# Reshaping a minibinder against an MPN domain protein

We begin with a helical minibinder of 94 residues, lying mostly against the strands of its target, an MPN domain-containing protein from Gammaproteobacteria.

The target: MNLLRPRIALLEYEVFMVVFLDSQHKVIAIEEMFRGSISSASVYPREVAKAVLMHNAVAVIFAHNHPSGQTDPSLADKDITHALMNALSLFDVRVLDHFIFGAGPTVSMAERGML

The starting binder: MEEEEELEREARRLFERMKRYFFAFLGAAISSGREDEEIQEFLSLFLRAYEYLSAYKRGRISAEEALRKIREVSSASDSLPASNPEFRRFLRRR

Backbone model:
Amino acid sequence: MNLLRPRIALLEYEVFMVVFLDSQHKVIAIEEMFRGSISSASVYPREVAKAVLMHNAVAVIFAHNHPSGQTDPSLADKDITHALMNALSLFDVRVLDHFIFGAGPTVSMAERGML
Amino acid sequence: MEEEEELEREARRLFERMKRYFFAFLGAAISSGREDEEIQEFLSLFLRAYEYLSAYKRGRISAEEALRKIREVSSASDSLPASNPEFRRFLRRR
């Protein structure tokens, strides 16, 4: 159980977060960029790309929650992750991982071989 | 063989502990709208541990070196200022 931030575990909706990293993979910034059902219709690669350029990030980590508590990546999660990877590759920005958290253990899509 | 597996298990145990803190602090940063320097430092230390474990999985370093490096970053994260109440709560957990 994550005791530091019970408020994110209490959210009734999905939030999509981006961790922006510099060339030494130090954290530059963390932003919540989208809310609601996470899909290609609600996550906009151009907005992520704009934020990446604004922060001068060279790598990112994505994270979002499932209000249901289930942490298995959905087909939509895979689709949007790959769309973002494709968009960011045009700027030589690497997506290191996508974490999904809920009630159980957090899932790394990279550890699951989904990137 | 058995020693290598034991070293890997310990490295993964430390990494999973840091991963729990990473998600707690990520949630804290989002909920507060703040990006405390201490929170950013912890997240950066976790990412170093992530890279050491990745290097081990890719065969670039040994289990012994991965454990040594992950212990270093885990210890550094434990030494972050005690004035952060969220950090103190996690530091009391196993």

From the binder's first helix, F22 and F23 rest on target F99, and I30 on target M17. From its second, L47 meets target L21 and I61, while S44, Y50 and E51 make hydrogen bonds. Its fourth helix reaches target L3 and L4.

Every structure and binding outcome here is computed, not measured. All substitutions are in the binder, and each variant builds on the best design so far.

## A28G + L43Q + K57A

In this variant, predicted recognition of the target is poorer. Binder A28 has no steady contact to lose and K57 only grazes target E111, but L43 lies against target I30. The variant has no reliable pose. Polar glutamine may suit that greasy spot badly, or glycine may loosen the helix. We keep the starting design.

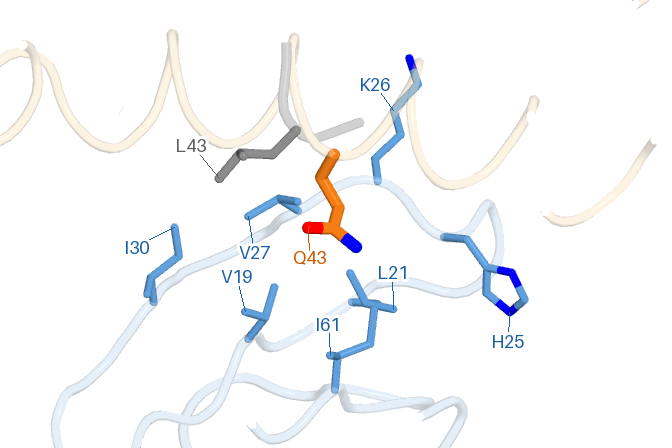
L43Q, overlaid on the earlier pose near target V27 and I30, with the old side chain gray, the new one orange and target residues blue. Each close-up shows one of several predicted models, with close polar atoms joined by dashes; some don't hold up in repeat predictions, and the text doesn't count them.

## S31V + Q40F + F90Y

The expected effect on affinity is beneficial. Binder Q40 only brushes target V27 and I28, whereas phenylalanine settles onto target V27 and I30. V31 makes no steady contact, Y90 keeps just a trace of F90's hold on target L3 and L4, and binder R93 leaves target L3. Covering hydrophobic surface with the new ring is the likeliest gain, though it isn't isolated. All three substitutions go forward.

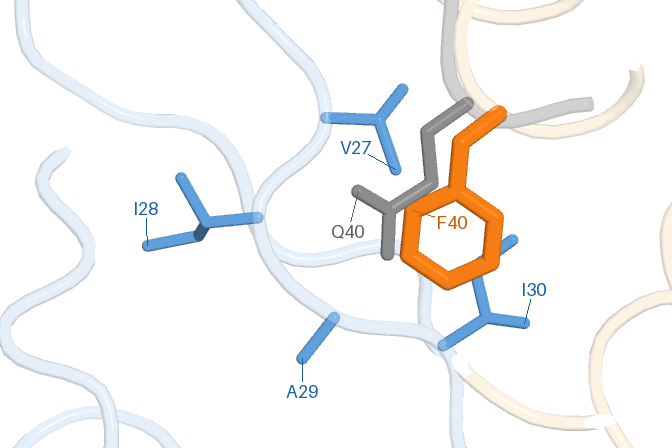
Q40F beside target V27, I28, A29 and I30.

## R12I + G27H + F40W

In the modelled complex, this variant binds less favorably than the best design so far. Binder R12 and G27 only skim target E111 and I8, respectively, while F40 sits on target V27 and I30. No dependable pose emerges. Either histidine or tryptophan could crowd the interface, and we leave the set behind.

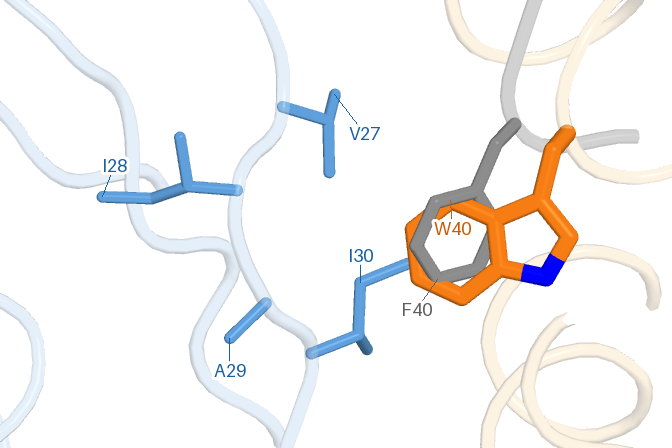
F40W against target V27 through I30.

## F40W + S44L

Against the best design so far, this variant is at a large predicted disadvantage. Tryptophan again replaces the well-seated F40, and leucine removes the hydroxyl with which binder S44 can hydrogen-bond to the backbone of target V27. With no trustworthy pose, we can only suspect added bulk and a lost bond. Neither is kept.

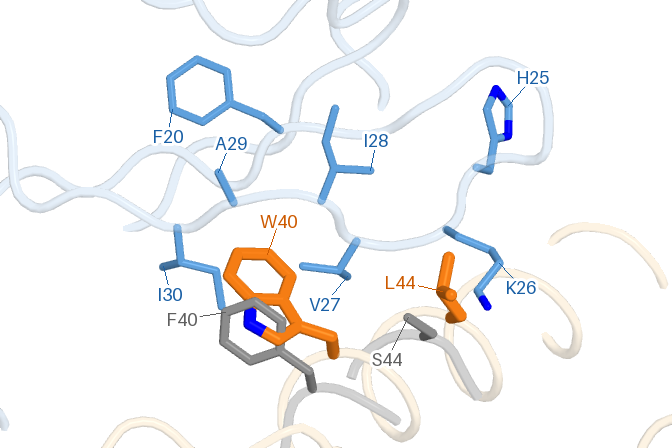
F40W + S44L, overlaid on the earlier pose near target H25 through I30.

## L26A

With L26A, binding probably deteriorates. Binder L26 nestles against target M17, V19 and I30, and the alanine variant cannot be placed with confidence. This substitution comes alone, so the leucine matters, presumably because it fills hydrophobic space that a methyl group cannot. Leucine stays.

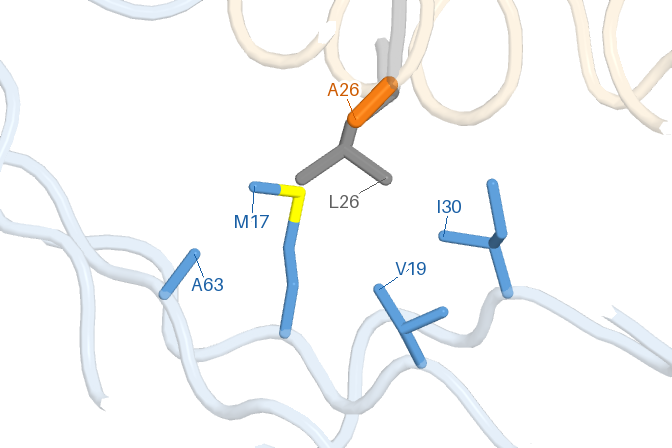
L26A facing target M17, V19, I30 and A63.

## A28F

Here, predicted recognition of the target is essentially intact. Neither alanine nor phenylalanine makes a steady contact. The pose shifts, bringing binder F40 onto target I28 and A29 and binder L43 onto target V27, yet those extra contacts bring no clear benefit. We keep alanine.

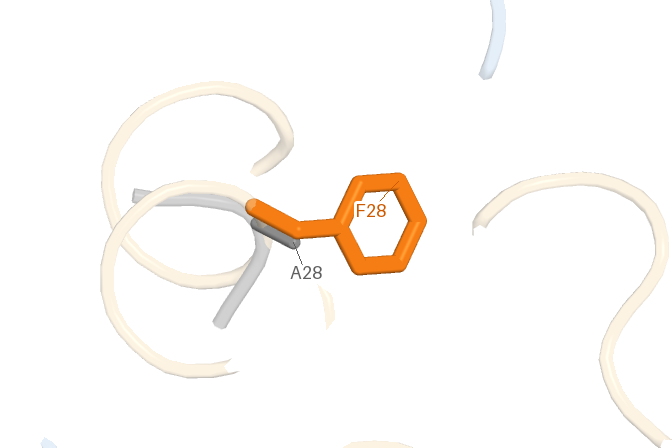
A28F, with the old binder overlaid on the new pose and no target residue near enough to draw.

## R89E + R92E

The predicted effect on affinity is favorable. Neither arginine engages the target steadily. Afterward, binder E89 leans on target L3, while E92 remains free. That modest contact hardly explains the result. Making this helix more negative might suit nearby target R7, but no new salt bridge appears. Both glutamates are carried forward.

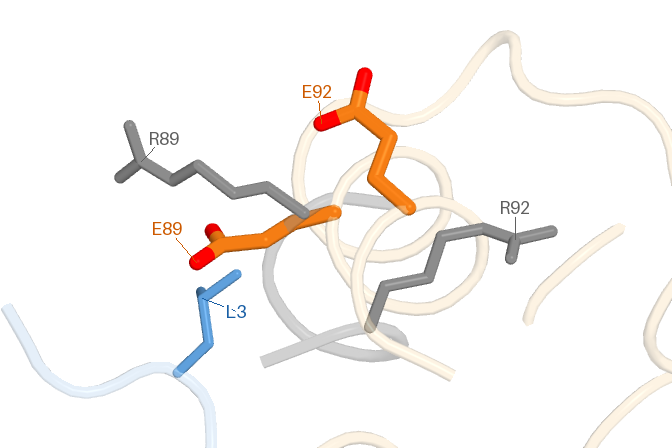
R89E + R92E near target L3.

## Y50R

In the modelled complex, Y50R binds more favorably than the best design so far. The tyrosine hydrogen-bonds to target D97. Arginine lies against that aspartate, forms a salt bridge with it and hydrogen-bonds to the backbone of target L96. Elsewhere, binder R20 gains contact with target L4.

The credit belongs to this one substitution, plausibly because a long, positive side chain can serve both a carboxylate and a backbone carbonyl. We adopt it.

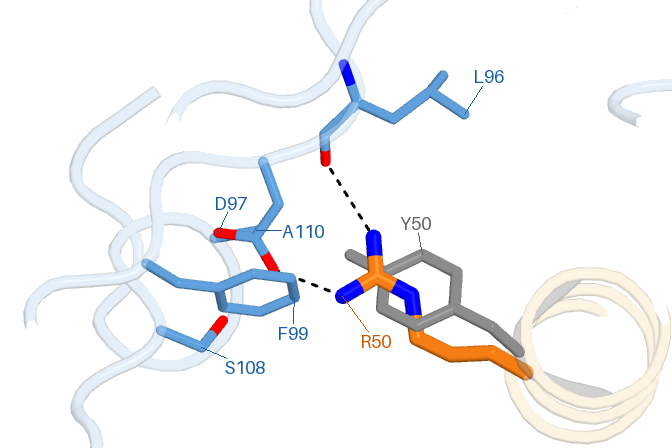
Y50R beside target L96, D97 and F99.

## L43W + E86S

In predicted binding, the best design so far has a wide advantage over this variant. Binder L43 now only grazes target V27 and I30, and E86 forms a salt bridge with target R7. The variant yields no reliable pose. Serine cannot make that bridge and tryptophan may not fit, but we can't separate the effects. Both are dropped.

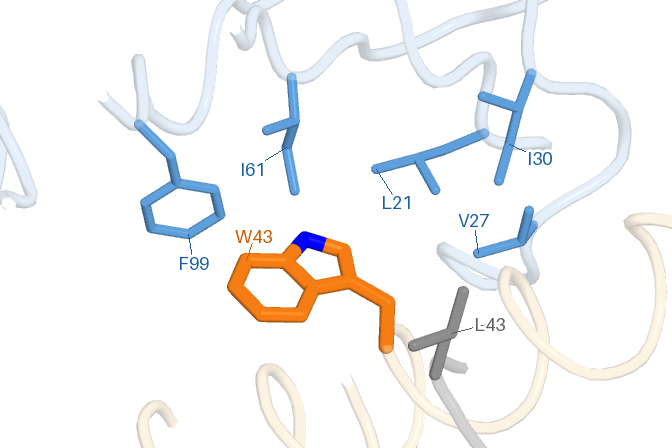
L43W, overlaid on the earlier pose near target L21, V27, I30 and I61.

## E41Q + E86F

For this variant, binding probably persists about unchanged. Binder position 41 loses its faint contact with target K26. F86 merely brushes target R7, where glutamate forms a salt bridge, and binder R20 leaves target L4. So that bridge looks dispensable, which points suspicion toward L43W in the previous variant. The best design so far stands.

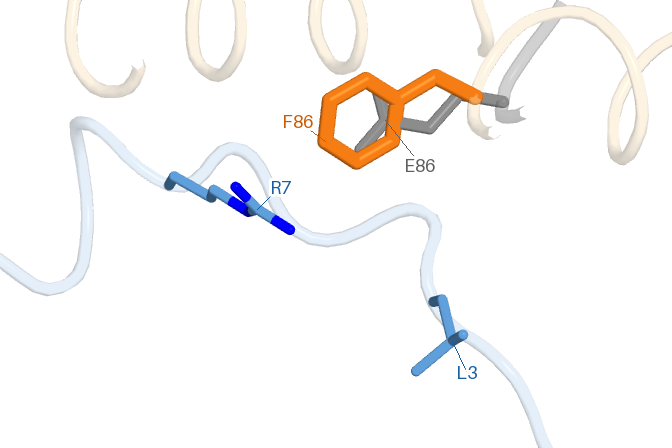
E86F near target L3 and R7.

## R20Y + L43Y + E89R

In this variant, predicted recognition is much poorer. The substitutions replace binder R20, which rests on target L4, and E89, which rests on target L3, and put another aromatic ring at position 43. There is no credible pose to inspect. Crowding at 43 would fit the tryptophan result, but the charge reversal or R20Y could also contribute. None is retained.

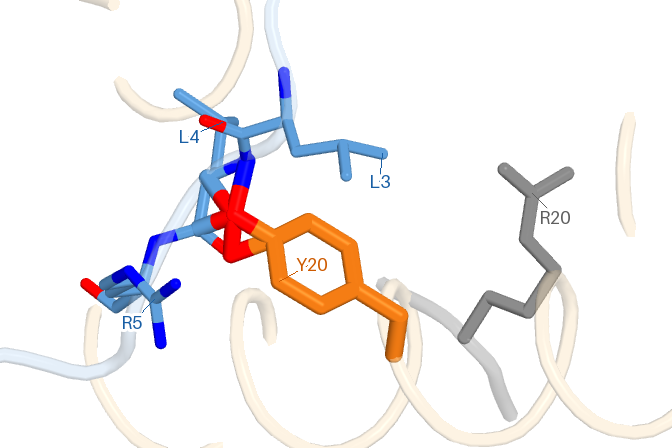
R20Y near target L3, L4 and R5.

## K19V + E86K

The expected effect on affinity is strongly detrimental. Binder K19 pairs with target E111, and binder E86 with target R7. Neither replacement can keep its salt bridge, and no firm pose is found. Since E86F is tolerated, the likelier causes are losing K19 or setting a lysine beside the target's arginine. We keep both original charges.

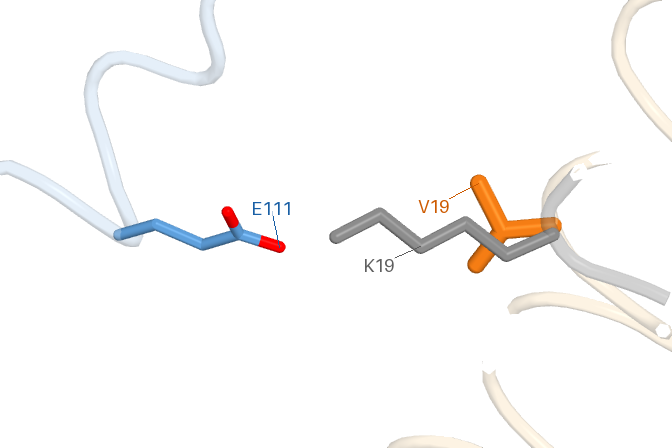
K19V, overlaid on the earlier pose beside target E111.

## F22Y + G27M

In the modelled complex, this variant binds far less favorably than the best design so far. Binder F22 lies on target F99, while G27 just touches target R7 and I8. The new pose is too uncertain to read. A hydroxyl may be unwelcome in the hydrophobic patch, or position 27 may lack room, as the G27H variant also hints. Both are discarded.

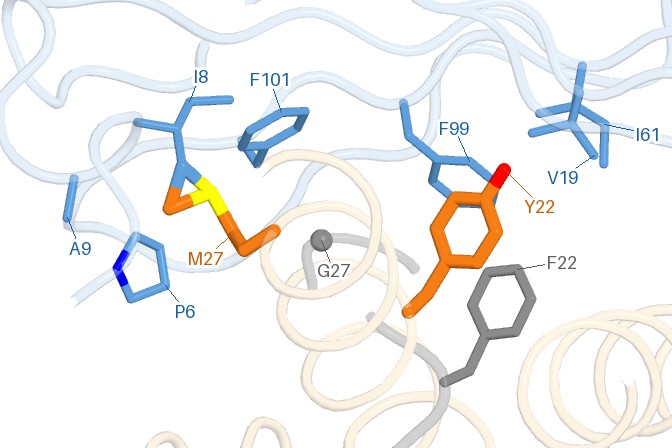
F22Y + G27M near target I8, V19, I61, F99 and F101.

## I30M + E35V

Against the best design so far, the predicted advantage goes to the variant. Binder I30 contacts target I8 and M17. Methionine keeps both and extends to target A63, H64, N65 and F101, as a longer, flexible chain can. V35 covers target I30, where the glutamate by now has no steady contact, and binder L26 gains target F101. Either substitution could be helping, and both go forward.

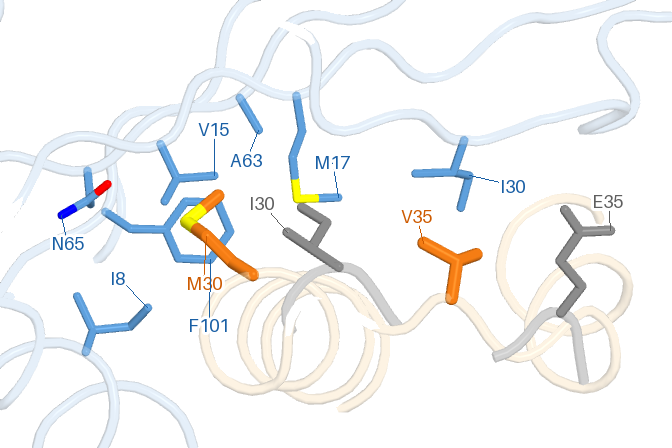
I30M + E35V among target I8, M17, I30, A63, N65 and F101.

## M30V + Y90W

For this variant, binding probably deteriorates sharply. Binder V30 still touches target I8 and M17 but gives up the methionine's deeper contacts. W90 loses the tyrosine's contact with target L3, although binder L26 picks up target I30. Reach at position 30 appears valuable, with the caveat that position 90 changes too. We keep M30 and Y90.

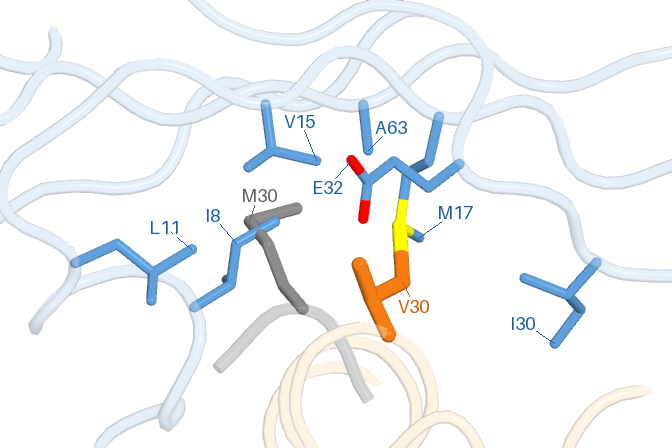
M30V near target I8, M17 and A63.

## L43I

With L43I, predicted recognition is about the same. Leucine skims target V27 and I30, while isoleucine sits more firmly on V27. Binder A29 gains target M17 and binder I39 gains target I30, but binder M30 loses target N65. A hydrophobic side chain of the same size seems acceptable here, and leucine stays.

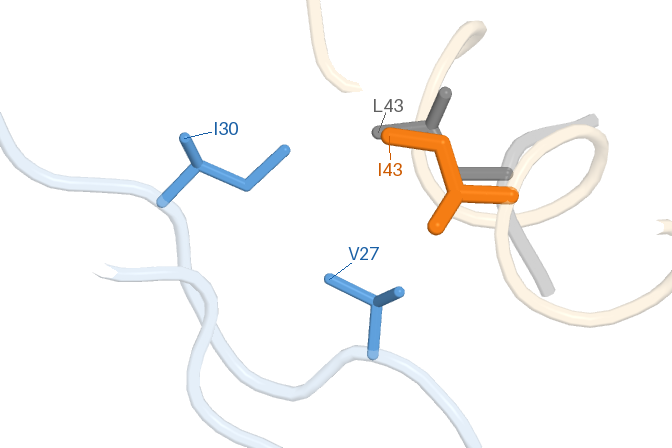
L43I beside target V27 and I30.

## What this target wants

The best design overall carries I30M + S31V + E35V + Q40F + Y50R + R89E + F90Y + R92E. It is predicted to bind far better than the start, with a confidently modelled interface.

Its sequence: MEEEEELEREARRLFERMKRYFFAFLGAAMVSGRVDEEIFEFLSLFLRAREYLSAYKRGRISAEEALRKIREVSSASDSLPASNPEFREYLERR

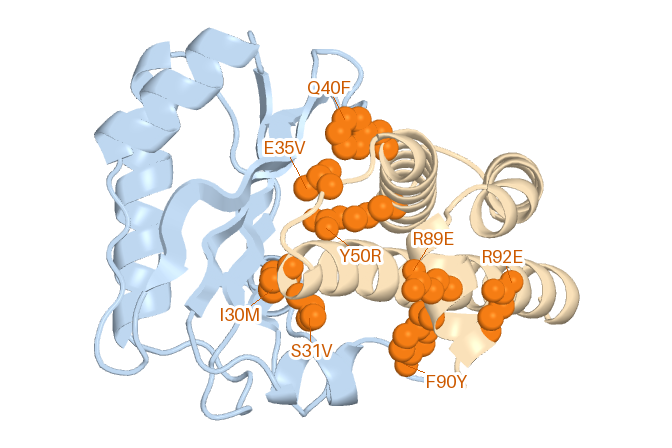
The whole final complex, with the target pale blue, the binder pale orange and side chains that differ from the start as orange spheres.

The predictions favor a hydrophobic center fitted to the target's strands. Binder F22 and F23 cover target F99, L26 meets target A63 and F101, and a long, flexible M30 stretches between target I8 and N65. Binder F40 and V35 cover target I30, and L47 rests on target L21 and I61. At the edge, binder V31 contacts target R7 and I8, and Y90 contacts target L3.

Around that center, they favor matched polar partners, most clearly binder R50 with target D97 and L96. The final design also pairs binder K19 with target E111, S44 with the backbone of target V27, and E51 with target H25. The glutamates at binder positions 89 and 92 help as a pair, for reasons the contacts leave open.

The firmest warning is against trimming binder L26 to alanine. From variants with several substitutions, the predictions also caution against shortening M30, enlarging G27, F40 or S44, putting a polar or aromatic residue at 43, adding a hydroxyl to F22, and removing K19's charge or making position 86 positive.